The target is a NIPSNAP family protein from Gluconacetobacter, and the sequence used may represent just one domain of it.

Target sequence: MISEERKYRLVPGSMAEFISLYKAEGYPIISRYATLVGCWTHESGVLNTISFIWSYDSFVERDRQRQLLAANPQWQDFNRKIIGFITFQESIFLKSISLS

The site spans helices and strands. On the helical side lie target residues R62, R66, W75, Q76, N79, R80 and I83, and a loop containing I86 leads into a strand running from T87 to S91. Target R6 and V11 lie close by.

The binder is a 126-residue nanobody, numbered sequentially rather than by an antibody convention. Every structure here, like every gain, loss or tie in binding, is a computational estimate and not a measurement.

Starting design: QVQLQESGGGLVAAGGSLRLSCAASGNTDLILVMGWYRQAPGKERELVASIYIRGNTEYADSVKGRFTISRDNAKNTVYLAMASLKPEDTAVYYCAAPDIDSPSGNLLDGTDNHYWGQGTQVTVSS

Co-folded model of the target and the binder:
Amino acid sequence: MISEERKYRLVPGSMAEFISLYKAEGYPIISRYATLVGCWTHESGVLNTISFIWSYDSFVERDRQRQLLAANPQWQDFNRKIIGFITFQESIFLKSISLS
Amino acid sequence: QVQLQESGGGLVAAGGSLRLSCAASGNTDLILVMGWYRQAPGKERELVASIYIRGNTEYADSVKGRFTISRDNAKNTVYLAMASLKPEDTAVYYCAAPDIDSPSGNLLDGTDNHYWGQGTQVTVSS
């Protein structure tokens, strides 16, 4: 199992609209391809920033699911609506560890 | 579905200047960011500069103050103006673009960029 944190820095003042679009349109689509671990707005540090953490069974499965997602026309339409909000984007892969 | 075409490489004396161009064609409306990467012989490919559709830029520390990335959104073209060139800038320069879902902060050699140009050689003579 792998996790991916996707961090988006947005145009100031656009967070509420970005979340509204993601909640109404983006999440119902992407949730068919990936499992959401969590979603957070950053309350300190670099402002206007939101992070999503997604999980997949493996890197191979992530690549397969992301290719299918990218080919989905509704996902492409959603991205056309949000692409103008994004000023910076970063993806970080995370491996689970057990503390118990 | 996206093709990237570099131009503008060549041989230049140390202290000289070059301007690279990268024209994007095809389904370019989902490209959030475009950038320049370089690979010197025996080294890993490294990010040189990137520019978002909103104009935000990032530069490698080694080129700050000498290189300038710019973008003409109407032409889907990105430029890299290189000044004060040094022999250590000698490399193959690649244009690259991830789609909106691809960019990564990890150190894998360009695995996060979905589209790549074929590269243009820049050689800086001492």

## Trial 1: L107->F

Binder L107, in CDR3, has no consistent contact with the target. In the predictions, L107->F seems not to matter for binding. The phenylalanine rests against target F93, binder P103 meets target S91, and binder S102 and S104 gain hydrogen bonds to target Q89. These additions bring no net benefit, and the starting design remains the running best.

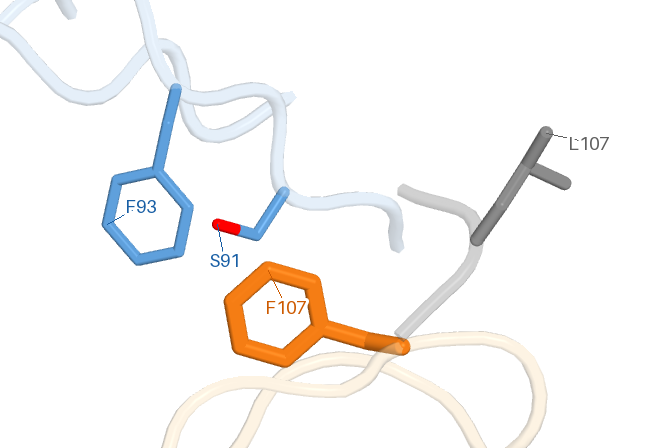
L107->F near target S91 and F93, with the old binder overlaid on the new pose, the old side chain gray, the new one orange and target residues blue. Here and below, any dashes link polar atoms that lie close in one sampled model; the description keeps to bonds found in a majority of the models.

## Trial 2: L30->V

In CDR1, binder L30 lies against target Q76, N79 and R80. If L30->V is made, predicted binding is much poorer, and the variant has no reliable docked position. Valine is still hydrophobic, but it is shorter and branches nearer the backbone, so it may fail to reach across this helical surface.

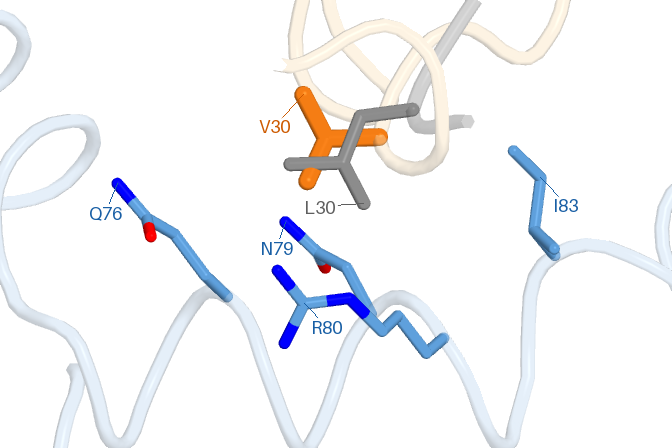
L30->V beside target Q76, N79, R80 and I83.

## Trial 3: L32->M

Binder L32, also in CDR1, nestles against target I83, I86 and Q89. Given L32->M, the variant is expected to fall far short of the running best. Its placement on the target becomes uncertain. Methionine has a similar volume but is unbranched and flexible, which suggests that this nonpolar patch needs leucine's shape.

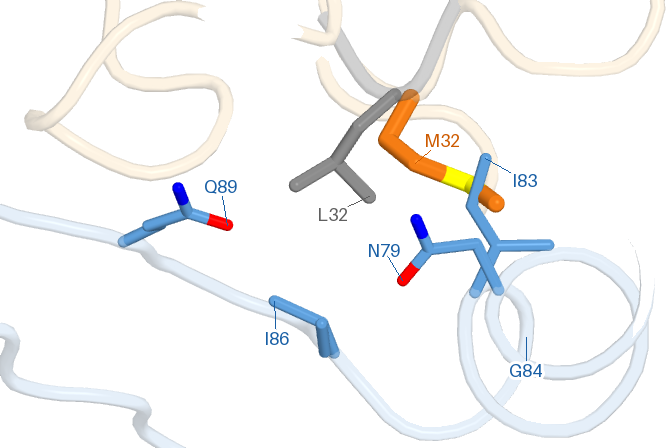
L32->M overlaid on the earlier pose, near target I83, I86 and Q89.

## Trial 4: L30->N

This substitution puts an amide where binder L30 meets target Q76, N79 and R80. L30->N seems to hurt modelled binding badly, leaving no trustworthy pose. Although those target residues have polar tips, leucine probably uses their hydrocarbon portions. Together with valine, this points to a need for both reach and nonpolar character.

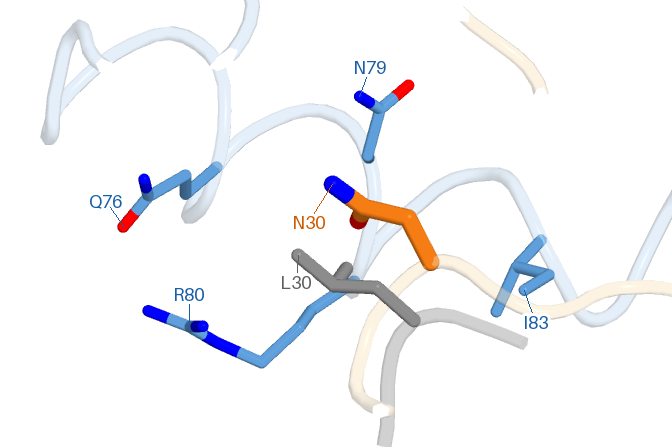
L30->N beside target Q76, N79, R80 and I83.

## Trial 5: L32->G

Glycine removes the side chain with which binder L32 touches target I83, I86 and Q89. With L32->G, binding is predicted to be far poorer, and no dependable complex emerges. The likely costs are a gap over the two isoleucines and a looser CDR1.

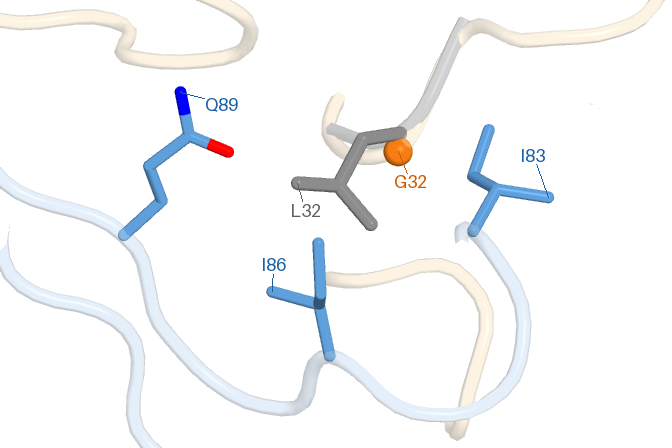
L32->G overlaid on the earlier pose, near target I83, I86 and Q89.

## Trial 6: Y52->L

Binder Y52, in CDR2, lies on target T87 and F88 and hydrogen-bonds to the backbone of target Q89. Given Y52->L, the variant is expected to bind far less well than the running best. It cannot be positioned with confidence. Leucine lacks both the flat ring and the hydroxyl, and either loss could weaken the hold on this strand.

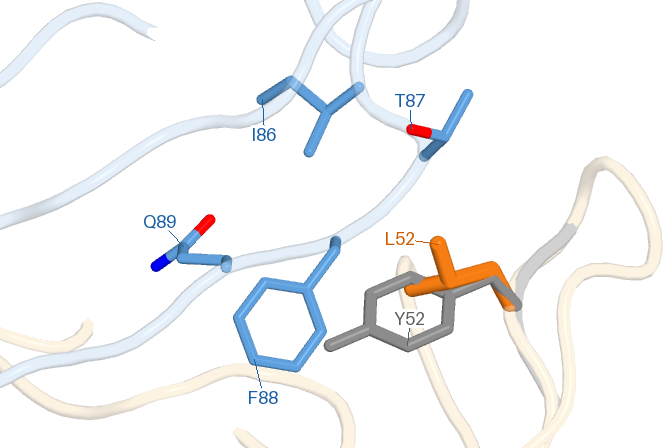
Y52->L overlaid on the earlier pose, near target T87, F88 and Q89.

## Trial 7: L32->Y

Here a large aromatic replaces binder L32 against target I83, I86 and Q89. L32->Y appears very damaging to predicted binding, and the binding geometry is unresolved. Tyrosine may crowd the patch. With smaller, larger and similarly sized replacements all faring badly, a close fit to leucine is the simplest reading.

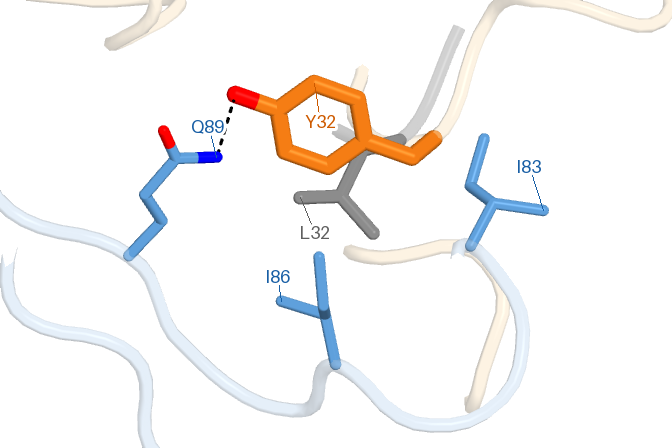
L32->Y beside target I83, I86 and Q89.

## Trial 8: I31->G

Binder I31 only grazes target I83. If I31->G is made, computed binding is much poorer, with no convincing pose. So slight a contact does not explain the drop. The isoleucine may instead support the loop that presents binder L30 and L32.

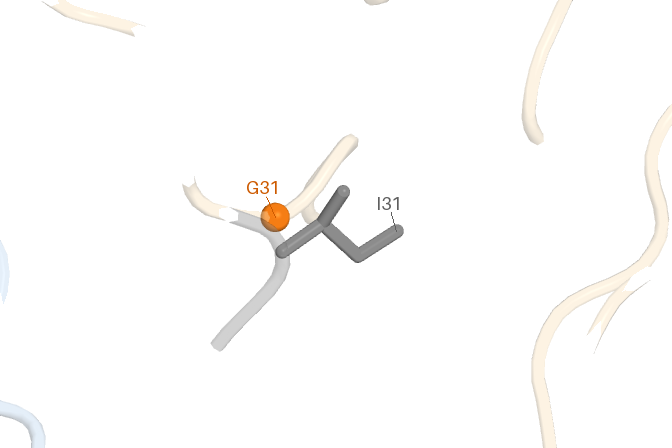
I31->G overlaid on the earlier pose, with no target residue near enough to draw.

## Trial 9: D109->Y

Binder D109, in CDR3, makes no lasting contact with the target. Given D109->Y, the variant is expected to surpass the running best, and the substitution is carried forward. The tyrosine packs against target F93, binder P103 meets target S91, and binder S102 and S104 hydrogen-bond to target Q89. L107->F produces the same contacts without a gain, so they cannot be the whole explanation. The ring may be better placed here, or removing the charge may help.

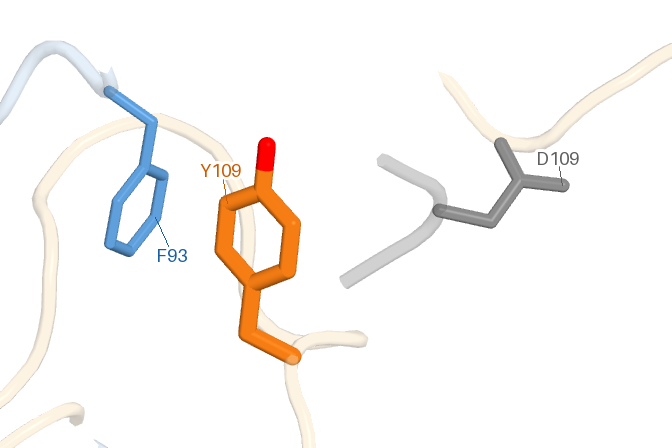
D109->Y near target F93, with the old binder overlaid on the new pose.

## Trial 10: Y52->F

This substitution removes only the hydroxyl from binder Y52, which touches target T87 and F88 and bonds to the target Q89 backbone. Y52->F seems to hurt predicted binding. The ring stays on F88, but the hydrogen bond and the T87 contact disappear. Set beside the leucine result, this suggests that the ring preserves the pose and the hydroxyl secures it.

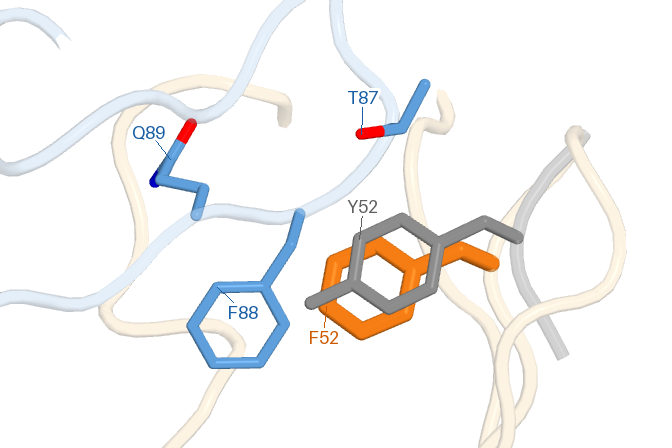
Y52->F beside target T87, F88 and Q89.

## Trial 11: S102->G

In the running best, binder S102 hydrogen-bonds through its backbone to target Q89. With S102->G, modelled binding is poorer. Glycine merely brushes target R6 and Q89. Binder D101 gains packing on target R66, but binder I100 loses its backbone bonds to R6 and Q89, and binder R54 leaves target T87. Added flexibility probably unsettles this stretch of CDR3.

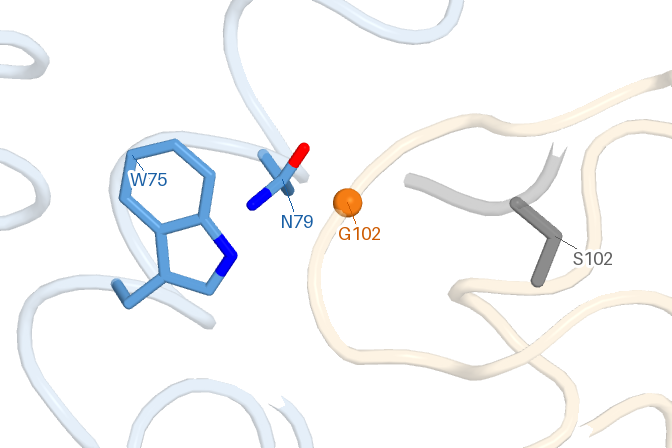
S102->G with target W75 and N79, the old binder overlaid on the new pose.

## Trial 12: S102->I

A bulky, branched side chain now replaces binder S102, whose backbone bonds to target Q89. Given S102->I, the variant is expected to trail the running best by a wide margin. The pose shifts, and isoleucine makes only glancing contact with target Q89 and E90. Binder L30, R54 and I100 lose contacts with target N79, T87 and R6, respectively. Serine may be small enough to fit while restraining the loop more than glycine does.

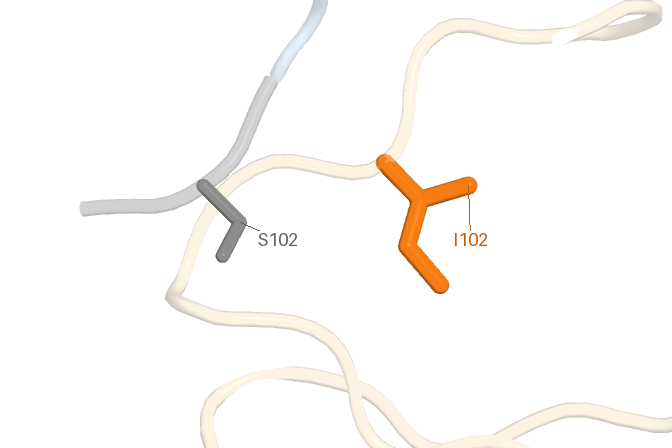
S102->I with the old binder overlaid on the new pose and no target residue near enough to draw.

## Trial 13: T111->P

Binder T111, in CDR3, packs against target Q67 and hydrogen-bonds to it through both backbone and side chain. T111->P seems to weaken computed binding. Proline, which has neither a hydroxyl nor a backbone NH, only skims target R62 and D63. Binder S102 gains a bond to target R6, but the losses include the salt bridge from binder D112 to target R62 and binder I53's contact with target I83. The rigid ring probably redirects the loop.

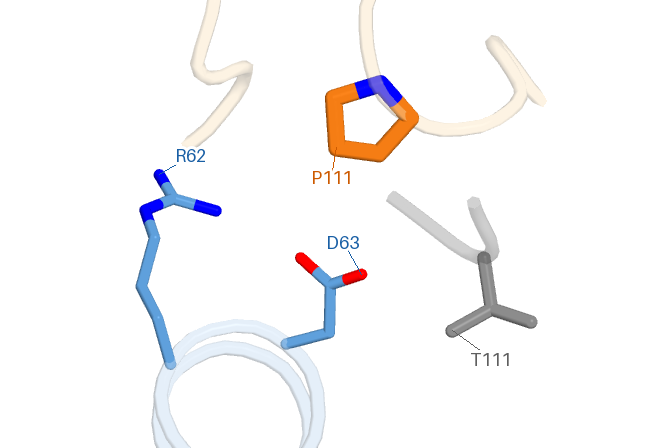
T111->P near target R62 and D63, with the old binder overlaid on the new pose.

## Trial 14: D101->E

Binder D101 forms a salt bridge with target R66, hydrogen-bonds to W75, touches A70 and bonds through its backbone to R6. If D101->E is made, binding is predicted to be poorer. Glutamate keeps the R66 and W75 bonds and adds one to target N79, but gives up R6 and A70. Binder Y52, R54 and P103 also lose contacts along the target strand. The extra methylene may preserve the charge pairing at the cost of displacing the binder.

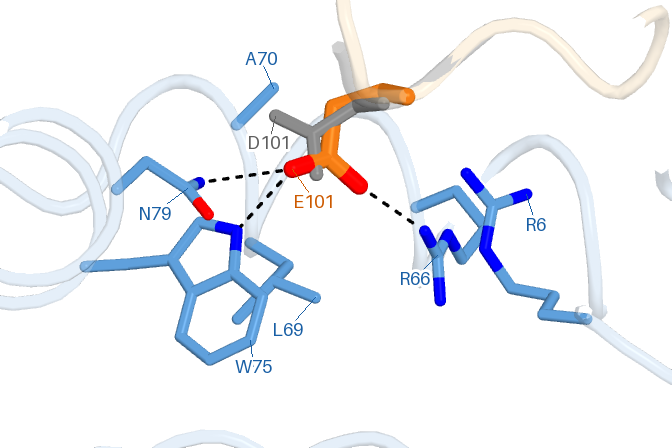
D101->E among target R6, R66, A70, W75 and N79.

## Trial 15: G110->H

Binder G110, in CDR3, has only a faint contact with target D63. Given G110->H, the variant is expected to roughly equal the running best, which is retained. Histidine rests on target F59, and binder D101 and S102 gain bonds to target N79 and R6. However, S102 loses its bond to target Q89, binder P103 its packing on target S91, and binder D112 its salt bridge with target R62. The gains and losses plausibly cancel.

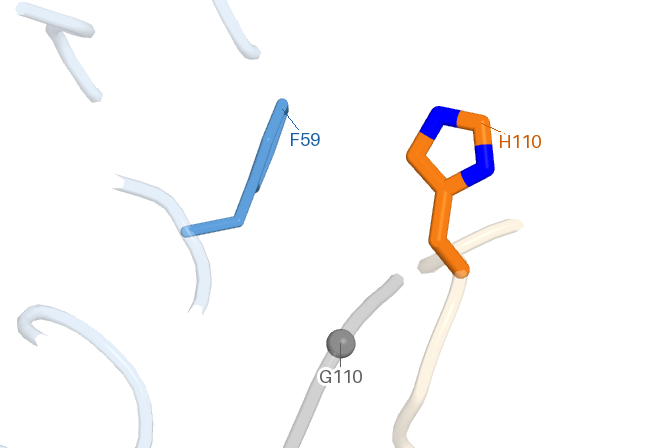
G110->H near target F59, with the old binder overlaid on the new pose.

## Trial 16: I100->K

Binder I100 sits against target N79, I83 and I86, while its backbone bonds to target R6 and Q89. I100->K seems to hurt predicted binding severely. Lysine holds no stable contact, binder S102 and S104 lose their bonds to Q89, and binder R54 leaves target T87. A charged side chain is probably costly to bury in this largely hydrophobic spot.

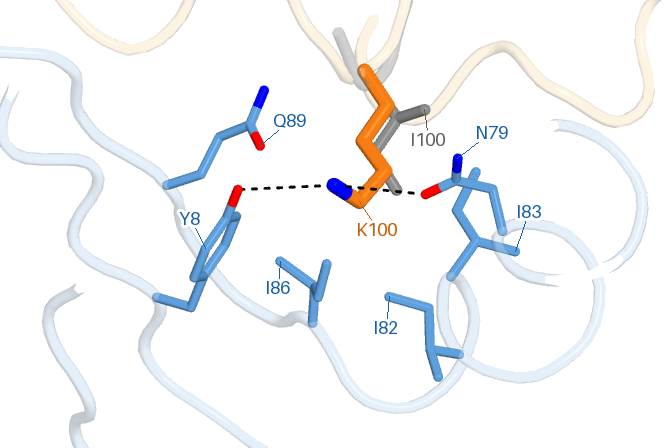
I100->K among target N79, I82, I83, I86 and Q89.

## Trial 17: D99->S

Binder D99, in CDR3, is only just in touch with target Q89. With D99->S, computed binding is poorer. Serine makes no persistent contact, and binder R54 loses target T87. These small changes hardly account for the result, though aspartate may help organize the loop.

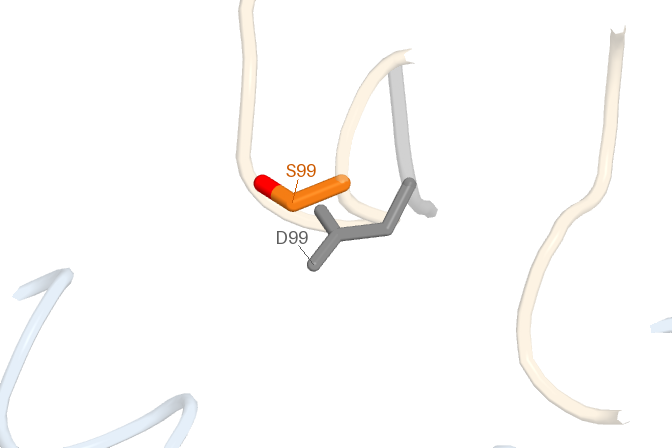
D99->S, with no target residue near enough to draw.

## Trial 18: P98->I

Binder P98, near the start of CDR3, has no regular contact with the target. Given P98->I, the variant is expected to surpass the running best by a large margin, and the substitution is kept. Isoleucine also stays off the target. Binder R54 gains packing on target G84, binder D101 exchanges its backbone bond to target R6 for a bond to N79, and binder S102 switches from target Q89 to R6. Binder N56 loses its bond to target T87. The benefit is presumably indirect: removing proline's constraint may let CDR3 settle more favorably.

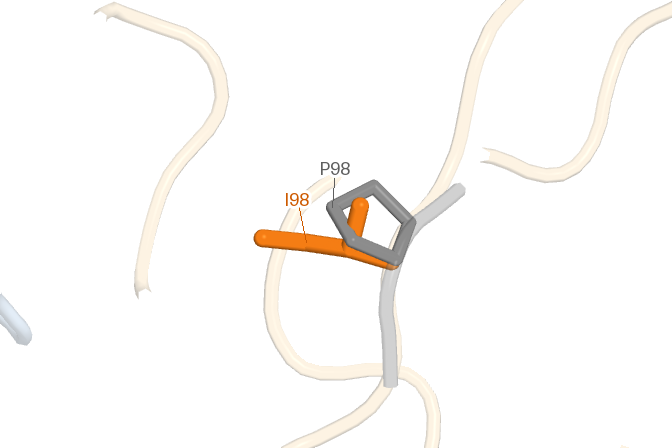
P98->I, with no target residue near enough to draw.

## What the target wants

The best design overall carries D109->Y and P98->I. It has a confidently modelled interface and is predicted to bind far better than the starting design.

Final design: QVQLQESGGGLVAAGGSLRLSCAASGNTDLILVMGWYRQAPGKERELVASIYIRGNTEYADSVKGRFTISRDNAKNTVYLAMASLKPEDTAVYYCAAIDIDSPSGNLLYGTDNHYWGQGTQVTVSS

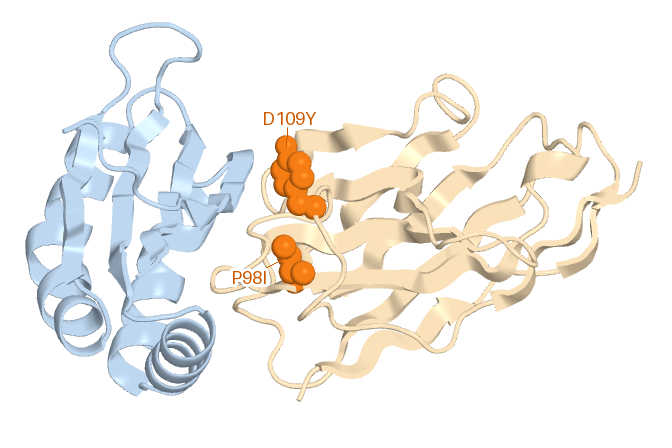
The final complex, with the target pale blue, the binder pale orange and the side chains that differ from the start as orange spheres.

The predictions favor closely fitted hydrophobic side chains on the target's helical surface and adjoining loop: binder L30 against target Q76, N79 and R80, and binder L32 and I100 around target I83 and I86. Along the strand, they favor tyrosine at binder 52, with its ring on target F88 and its hydroxyl available to the Q89 backbone. Binder 101 does better with the shorter acid, aspartate, facing target R66 and W75, and binder 102 with a small serine.

They also favor isoleucine over proline at binder 98 and tyrosine over aspartate at 109. In the final model, that tyrosine packs on and hydrogen-bonds to target E90 rather than lying on F93, so its partner seems to depend on loop shape. Binder D29's salt bridge to target R80 and binder R54's contacts with target V11, G84 and T87 are present but untested by substitution.

The predictions disfavor reshaping either CDR1 leucine, placing lysine at binder 100, or putting glycine at 31 or 102, isoleucine at 102, or proline at 111. Binder I31 and D99 appear worth keeping despite their slight contacts, while new rings at 107 and 110 touch the target without improving predicted binding.